# Editing an antibody Fv against a JAB domain-containing protein

The target is a JAB domain-containing protein.

Target sequence: MWLIKKNTLQMIMEASKDSYPKEFGALLRAEGNIIYEIALVPGTIQSERYTLFYMYNKPIDFSIVGSVHSHPSGVTLPSDEDLHMFSMTGSVHIIVGYPFNLENYSAYDRSGNRIQVDIL

Starting Fv, numbered sequentially along each chain: VH: QITLKESGPTLVKPTQTLTLTCSFSGFSLSDPQAAVGWIRQPPGKALEWLALITFDDHKYHTTSLKTRLTISKDTSKNQVVLTMTNMDPVDTATYYCARASPLGPSNDLDFDIWGQGTTVTVSS VL: ELVLTQPPSVSAAPGQKVTISCSGSSSKMENLYVSWYQQLPGTAPKLLIYDNNKRPSGIPDRFSGSKSGTSATLGITGLQTGDEADYYCGTGINGYGYGVFGGGTELTVL

A model of the two together, with the target as the first chain:
């Protein structure tokens, strides 16, 4: 069971609004089952292809448990590209969608199955 | 005025690859609220959703045909292309492209403007 | 996966009211929004209803929609011969699943 701190999710939503209409992407940092922080992906690939960057780089920090990215379309379902990335990275993946209110998110495991992530 | 039009071959042999182009005007896939999908209808049968591509280049395919379908876009040409491999006579249908948009507060995408369709027959 | 079931056909006289049902095969339907499409003979489908009960611009208010639990209903009042068509329910694309269409209902105005 995963939990995410409210302030962390709020920061993700605000960053996603600032990036709109481009994608925002980041890595999720957790302690135990609590996601408490994001780690930013280097800027050259952040706008649309952060998935490619993740394939070439090891996590810097063992507290990285997964990823988050935004869908400016508002569809929080994982695309084919997202499913491929999820299979290759972390245990928990969050998709946030326009209009980026606190409730506009869905979470998935490595296999793309929908999972529960509650706000702490 | 928003319009979409399907083009491509009307006759395909079994095992061949079908390529269909959706050309549209009156909107662009640079619009954050725009998406284009493909739906087919076998003769006398129900509508079947096939694929969707959003302005941010995320692609969605119906699970049963996922390995046979590829969808792509060329935003500068206002075109979306559907490719379907290994065609079979059961794939004989009218193929539609349609714009999908979030029309209401649910933020669900619904197909609000459709092309007239193109009929594809798969036969030896 | 989710299956949307519609009656194969319905009929009513001009000026009357008809309803067309759309039943979802699972509780998943409770979290989905329903749309309705009209397909006149030989033409492409046209969106009539989205978000369960909302009409796009240009759709007259004699077309209405509702949803309760796993069931949705399209209502048509003041039937006209030009309403003879196939009617499909569907779901919008959202975070609970990809879009799906019902099997369709043929409306005959007698």
């Amino acid at each position: 069971m995963w939990l995410i701190k409210k302030n962390t999710l709020q920061m993700i939503m605000e960053a996603s609004k600032d990036s709109y209409p481009k994608e925002f992407g980041a890595l999720l940092r957790a302690e135990g089952n609590i996601i408490y922080e994001i780690a930013l992906v280097p800027g050259t690939i952040q706008s649309e292809r952060y998935t490619l960057f993740y394939m070439y780089n090891k996590p810097i920090d063992f507290s990285i448990v997964g990823s988050v990215h935004s869908h400016p379309s508002g569809v929080t379902l994982p695309s084919d590209e997202d499913l491929h990335m999820f299979s290759m990275t972390g245990s928990v993946h969050i998709i946030v969608g326009y209009p980026f209110n606190l409730e506009n998110y869905s979470a998935y495991d490595r296999s793309g199955n929908r999972i529960q992530v509650d706000i702490l | 005025q928003i319009t979409l039009k399907e083009s491509g071959p009307t006759l395909v042999k079994p095992t061949q690859t079908l390529t269909l182009t959706c050309s549209f005007s009156g909107f662009s896939l640079s619009d954050p609220q725009a998406a284009v999908g493909w739906i087919r209808q076998p003769p006398g049968k129900a509508l079947e959703w096939l694929a969707l591509i959003t302005f941010d280049d995320h692609k969605y395919h119906t699970t049963s045909l996922k390995t046979r379908l590829t969808i792509s876009k060329d935003t500068s040409k206002n075109q979306v292309v559907l490719t379907m491999t290994n065609m079979d006579p059961v794939d004989t249908a009218t193929y539609y492209c349609a714009r999908a948009s979030p029309l209401g507060p649910s933020n669900d995408l619904d197909f609000d403007i459709w092309g007239q369709g193109t009929t594809v027959t798969v036969s030896s | 996966e989710l299956v949307l079931t519609q009656p194969p056909s319905v009929s009513a006289a001009p000026g009357q009211k008809v309803t067309i049902s759309c039943s979802g095969s699972s509780s998943k339907m409770e979290n989905l929004y329903v749309s309705w499409y009209q397909q006149l003979p030989g033409t492409a489908p046209k969106l009539l209803i989205y978000d369960n009960n909302k009409r796009p611009s240009g759709i007259p208010d004699r077309f209405s929609g509702s949803k309760s639990g796993t069931s949705a209903t399209l209502g048509i009042t003041g039937l006209q011969t030009g309403d003879e068509a196939d009617y499909y329910c569907g779901t919008g694309i959202n975070g609970y699943g990809y879009g799906v269409f019902g099997g369709g209902t043929e409306l005959t105005v007698l």

Nothing here rests on binding measurements; every structure and outcome is a computed prediction.

## Design 1: VH Y60S

With VH Y60S, predicted binding comes out far weaker than for the parent sequence, here the starting Fv. This CDR-H2 tyrosine lies against target V75, L77, P78 and S79, and hydrogen-bonds to target H71 and the L77 backbone. With serine, the Fv cannot be placed reliably on the target. Serine keeps a hydroxyl, but is probably too short to cover that loop.

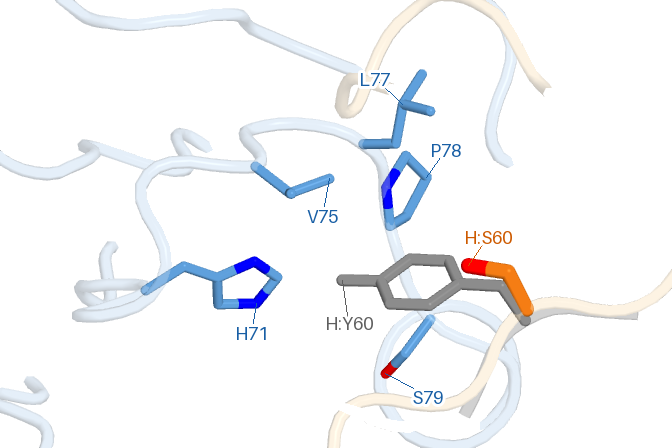
VH Y60S overlaid on the parent pose, with the old side chain gray, the new one orange, and target H71, V75, L77, P78 and S79 blue. These views use one predicted model apiece and draw its polar contacts as dashes; the text goes by what most predictions agree on, which may be fewer bonds.

## Design 2: VH P102I

The edit is VH P102I, and predicted affinity is roughly maintained. The CDR-H3 proline has no consistent contact, and isoleucine only grazes target S73 and G74. Elsewhere, VH D56 gains a hydrogen bond to target S73 while VH Y60 loses its bond to target H71, which may be an even trade. The edit is not kept.

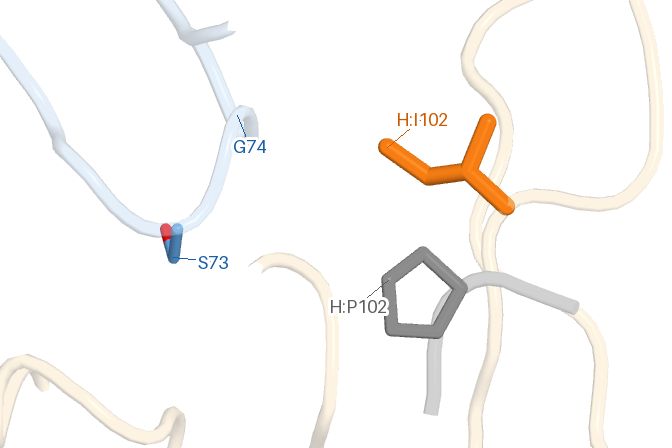
VH P102I with target S73 and G74.

## Design 3: VH T54Q, Y60L, L109D; VL N94S

Together, VH T54Q, Y60L and L109D and VL N94S appear to impair modelled binding severely. In the parent sequence, VH T54 rests on target S73, VH L109 on target V75, and VL N94 just reaches target L77.

No dependable complex emerges. Leucine at VH 60 lacks tyrosine's ring and hydroxyl, and aspartate at VH 109 would put a charge against a nonpolar valine. Either could hurt, but their effects cannot be separated from the rest.

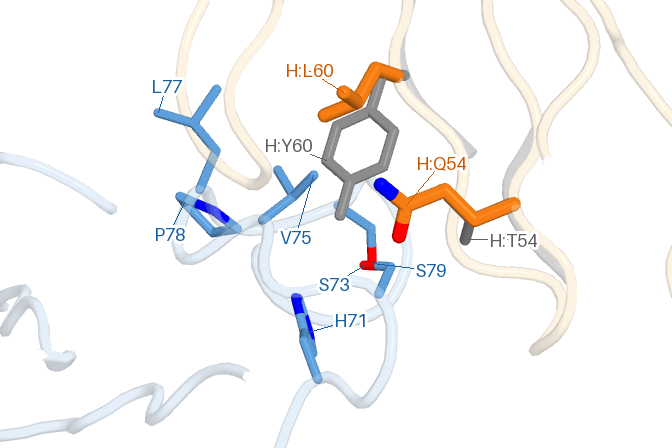
VH Y60L and T54Q overlaid on the parent pose, with target H71, S73, V75 and L77 to S79.

## Design 4: VH D56E; VL K28N, E30G, G97P

When VH D56E and VL K28N, E30G and G97P enter the parent sequence, predicted binding is greatly weakened. VH D56 touches target P72 close to the like-charged target E23, and glutamate keeps that charge. The edited CDR-L1 residues, VL K28 and E30, have no stable contacts, while VL G97 skims target L77.

The new binding mode is uncertain. Replacing flexible glycine with proline might distort CDR-L3, but the contacts identify no culprit.

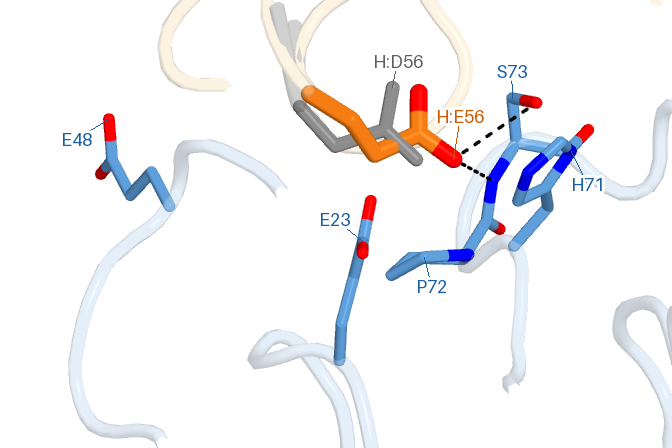
VH D56E with target E23, E48, H71, P72 and S73.

## Design 5: VL Y96P

What VL Y96P produces is much weaker predicted binding. The CDR-L3 tyrosine leans on target R114, a favorable pairing of an aromatic ring with arginine. The proline variant has no well-defined placement. Proline both removes the ring and restricts the backbone, so lost packing or an altered loop could be responsible.

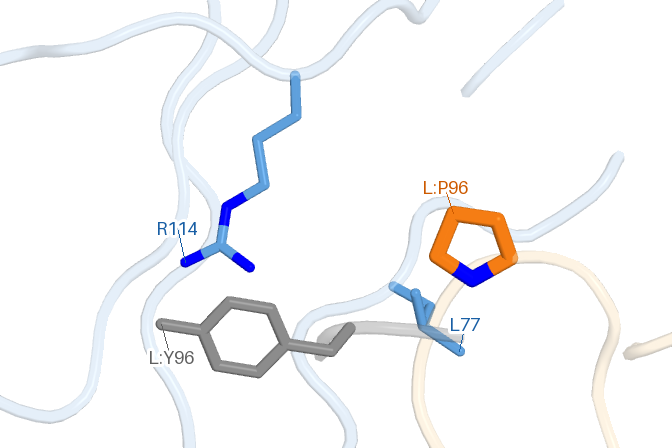
VL Y96P overlaid on the parent pose, with target L77 and R114.

## Design 6: VL Y98R

With VL Y98R, computed binding comes out stronger than for the parent sequence. This CDR-L3 tyrosine contacts target L77 and hydrogen-bonds to the target P78 backbone. Arginine does both and adds a salt bridge to target D80. Nearby, VL Y96 gains a hydrogen bond to target R114.

Arginine probably suits the site because its long stem preserves the packing while its charged tip meets an acid. This design becomes the parent sequence.

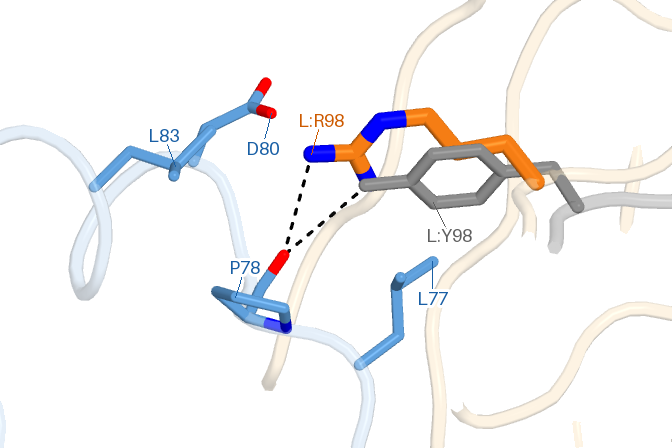
VL Y98R with target L77, P78, D80 and L83.

## Design 7: VH D56E, L109I; VL E30G, R98F

The edits are VH D56E and L109I with VL E30G and R98F, and predicted affinity worsens. Phenylalanine at VL 98 still meets target L77 but loses the bond to target P78 and the salt bridge to target D80.

VH E56 adds contacts with target S73 but stays near the acidic target E23, and neighboring VH F55 loses its packing against target P72 and S73. VH I109 keeps the contact with target V75, and VL 30 remains outside the interface. Losing arginine's polar contacts is a plausible cause, though it is not tested alone here.

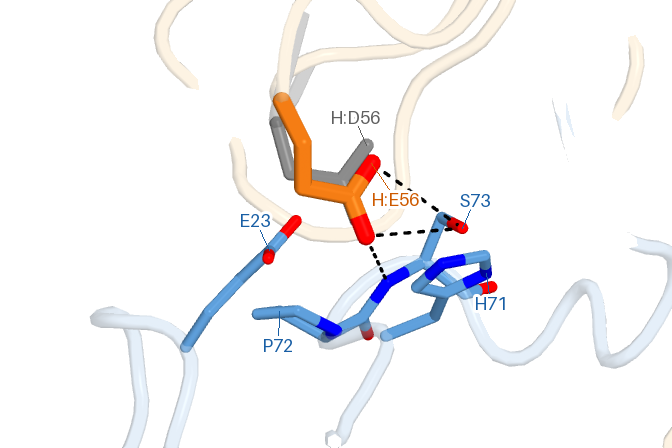
VH D56E with target E23, H71, P72 and S73.

## Design 8: VH D56N, N107D; VL Y96R, G97R

Combining VH D56N and N107D with VL Y96R and G97R is predicted to impair binding sharply. In the parent sequence, VH D56 contacts target P72 and S73, VL Y96 engages target R114, and VH N107 and VL G97 make only glancing contacts.

The resulting complex is too uncertain to read. New arginines near target R114 could be repelled, and any benefit from neutralizing VH D56 beside target E23 would be hidden.

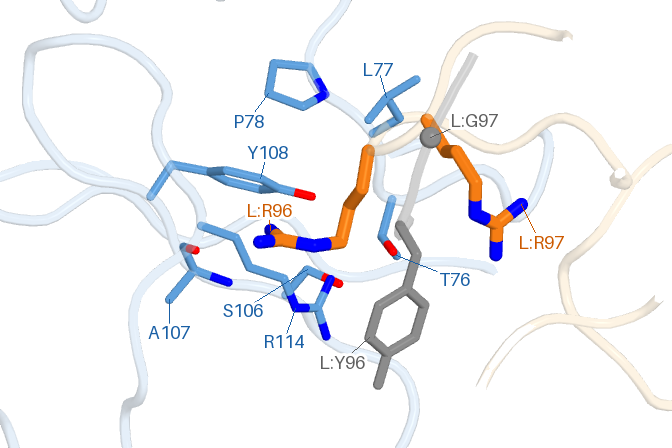
VL Y96R and G97R overlaid on the parent pose, with target residues including L77, Y108 and R114.

## Design 9: VH Q33G, P102I; VL K28N, I93P

When VH Q33G and P102I and VL K28N and I93P are introduced, predicted binding is greatly improved. The Fv shifts on the target. In CDR-H1, VH Q33 packs against target Y98, whereas glycine makes a backbone-to-backbone hydrogen bond with target S73. VL P93 turns a marginal contact with target L77 into proper packing, VL N28 newly reaches target N113, and VH I102 brushes target G74 and V75.

With the shift, VH P32 trades target Y20 for target Y98, and VH T54 moves from target S73 to V75. A smaller residue in CDR-H1 and a stiffer CDR-L3 may let the Fv seat better, but no single edit can take the credit. All four are carried into the new parent sequence.

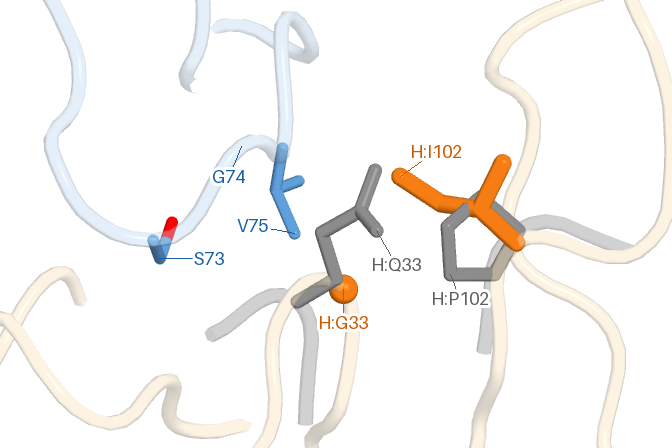
VH Q33G and P102I with target S73, G74 and V75, the old binder overlaid on the new pose.

## Design 10: VH L109G

VH L109G yields far weaker modelled binding. This CDR-H3 leucine covers target V75 and L77, and without it no convincing complex is predicted. Glycine offers those hydrophobic residues no side chain and may also loosen the loop.

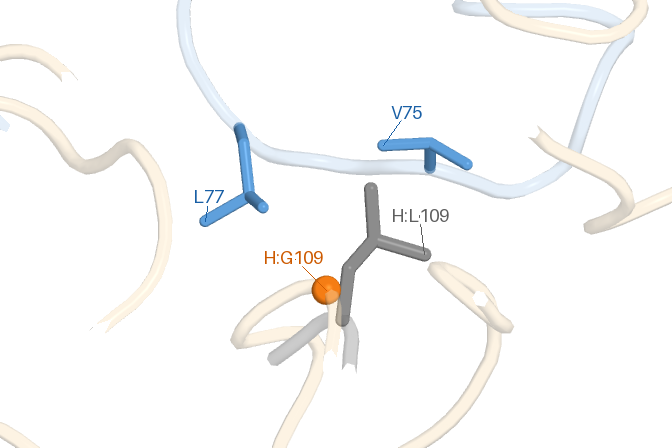
VH L109G overlaid on the parent pose, with target V75 and L77.

## Design 11: VH G33V, Y60N; VL N31D, N94Y

With VH G33V and Y60N and VL N31D and N94Y, predicted binding comes out far weaker than for the parent sequence. VH V33 keeps the backbone bond to target S73, so that bond does not require glycine, and VL Y94 adds packing against target L77 and Y108.

However, VH N60 no longer packs against target P78 and S79, though it bonds to the P78 backbone. VL D31 loses asparagine's hydrogen bond to the target R114 backbone and hardly reaches that residue, despite their opposite charges. These losses may outweigh the added packing.

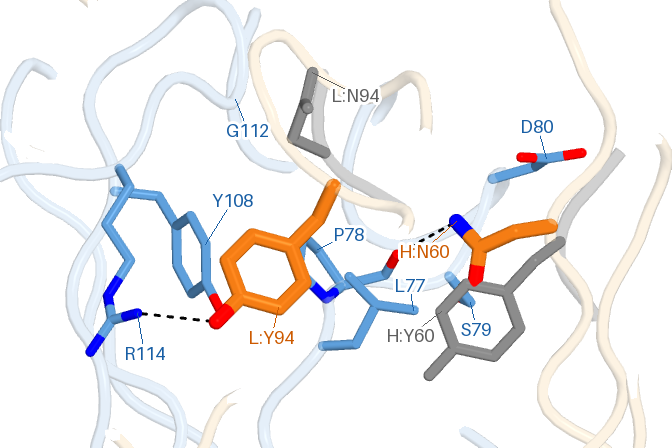
VH Y60N and VL N94Y with target L77 to D80, Y108, G112 and R114.

## Design 12: VH Y60D

The edit is VH Y60D, and computed affinity worsens greatly. Tyrosine spans target L77 to S79 and bonds to the L77 backbone, while aspartate scarcely reaches L77. The losses spread along CDR-H2: VH H58 gives up its hydrogen bond to target E23 and its packing against target H71. The tyrosine may therefore help position its neighbors too.

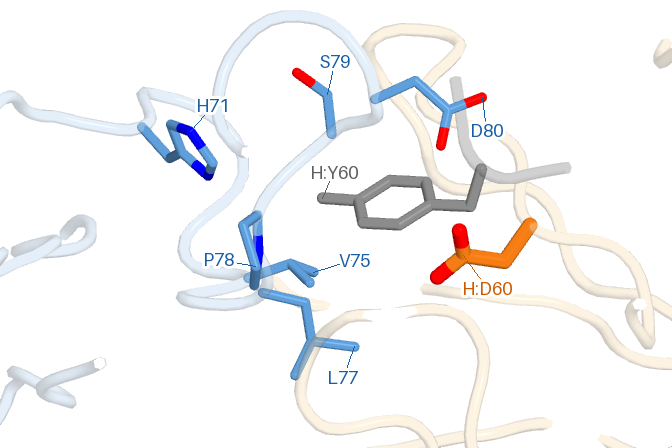
VH Y60D with target H71, V75 and L77 to D80.

## Design 13: VH D57Y

VH D57Y appears to impair predicted binding severely. The CDR-H2 aspartate only grazes target R49, and the tyrosine variant hydrogen-bonds to that residue through its own backbone. The contacts do not explain so large a drop.

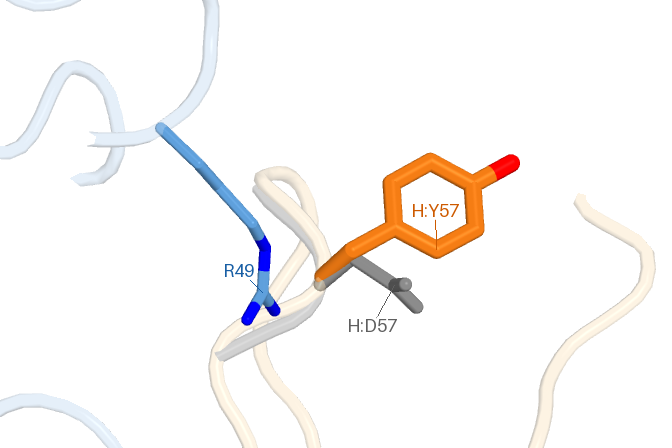
VH D57Y with target R49.

## Design 14: VH T54Y, D56G, L109Y; VL N94P

When VH T54Y, D56G and L109Y and VL N94P go into the parent sequence, expected binding is greatly weakened. VH T54 and L109 both sit against target V75, where tyrosines could be too bulky. Glycine removes the VH D56 side chain from target P72 and S73, while VL N94 has only a faint contact with target G112 to lose. With no trustworthy structure for the variant, the cause stays open.

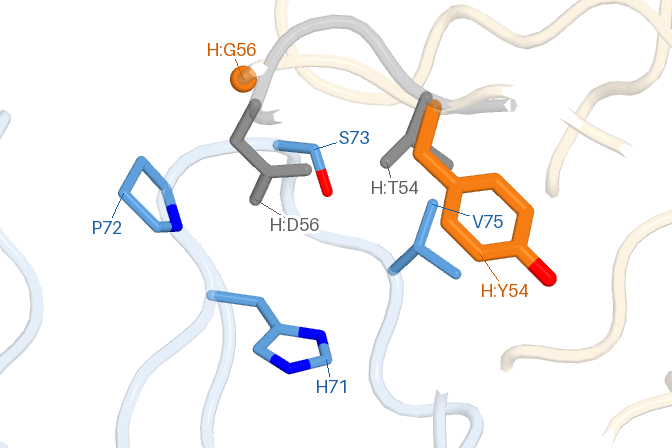
VH T54Y and D56G overlaid on the parent pose, with target H71, P72, S73 and V75.

## Design 15: VH D108V

What VH D108V produces is far weaker computed binding. The aspartate only skims target L77, and valine makes no lasting contact, yet the Fv moves. VH G33 loses its backbone bond to target S73, VH P32 leaves target Y98, and VH T54 slips from target V75 back to S73.

Some starting contacts return, including the salt bridge from VH K59 to target E81. The aspartate may act indirectly, supporting a CDR-H3 shape that favors the parent pose.

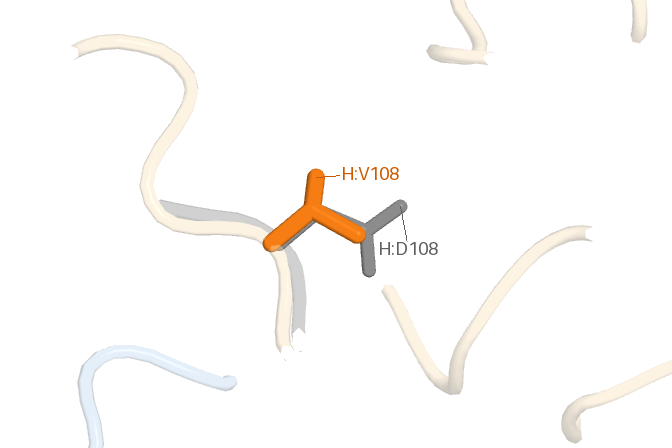
VH D108V, with the old binder overlaid on the new pose and no target residue near enough to draw.

## Design 16: VH Y60H

With VH Y60H, predicted binding comes out weaker than for the parent sequence. Histidine still lies against target L77 and S79, but loses the P78 packing and bonds to the backbone of target P78 instead of L77. VL R98 also loses its salt bridge to target D80. The drop is milder than with serine or aspartate, suggesting that a smaller aromatic ring does part of tyrosine's job.

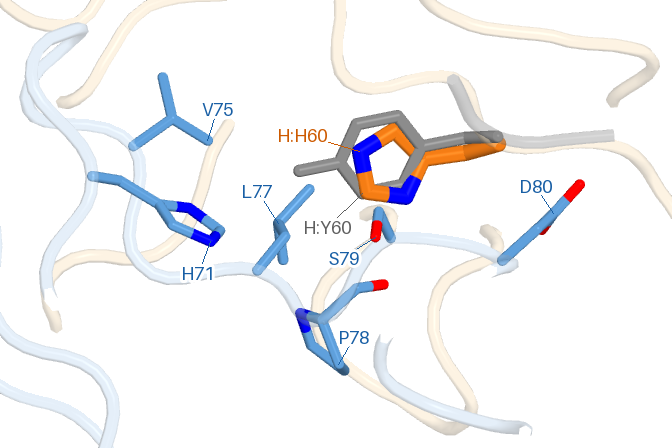
VH Y60H with target H71, V75 and L77 to D80.

## What the predictions favor

Design 9 is the best overall, with far stronger predicted binding than the starting Fv. It carries VH Q33G and P102I and VL K28N, I93P and Y98R.

Final sequence: VH: QITLKESGPTLVKPTQTLTLTCSFSGFSLSDPGAAVGWIRQPPGKALEWLALITFDDHKYHTTSLKTRLTISKDTSKNQVVLTMTNMDPVDTATYYCARASILGPSNDLDFDIWGQGTTVTVSS VL: ELVLTQPPSVSAAPGQKVTISCSGSSSNMENLYVSWYQQLPGTAPKLLIYDNNKRPSGIPDRFSGSKSGTSATLGITGLQTGDEADYYCGTGPNGYGRGVFGGGTELTVL

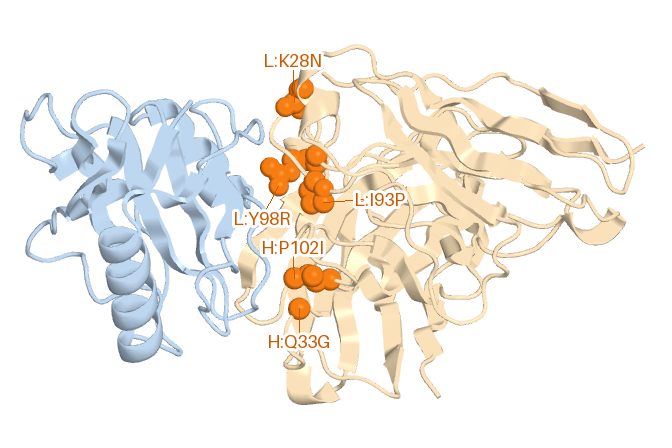
The final complex, with the target pale blue, the binder pale orange and side chains that differ from the start as orange spheres.

The predictions favor a binder that covers the target from S73 to D80. They prefer tyrosine at VH 60 across target L77 to S79, a hydrophobic side chain such as leucine at VH 109 against target V75 and L77, and arginine at VL 98 to reach the target P78 backbone and D80. VH H58, K59 and H61 add hydrogen bonds, though no edit tests them.

Around that core, they favor VH G33 and I102 with VL N28 and P93 as a set. They disfavor shrinking VH 60, putting glycine at VH 109 or proline at VL 96, and, less certainly, crowding target V75 with bulky or charged residues. They also favor keeping the aspartates at VH 57 and 108, where the replacements tried are costly even though both residues hardly meet the target.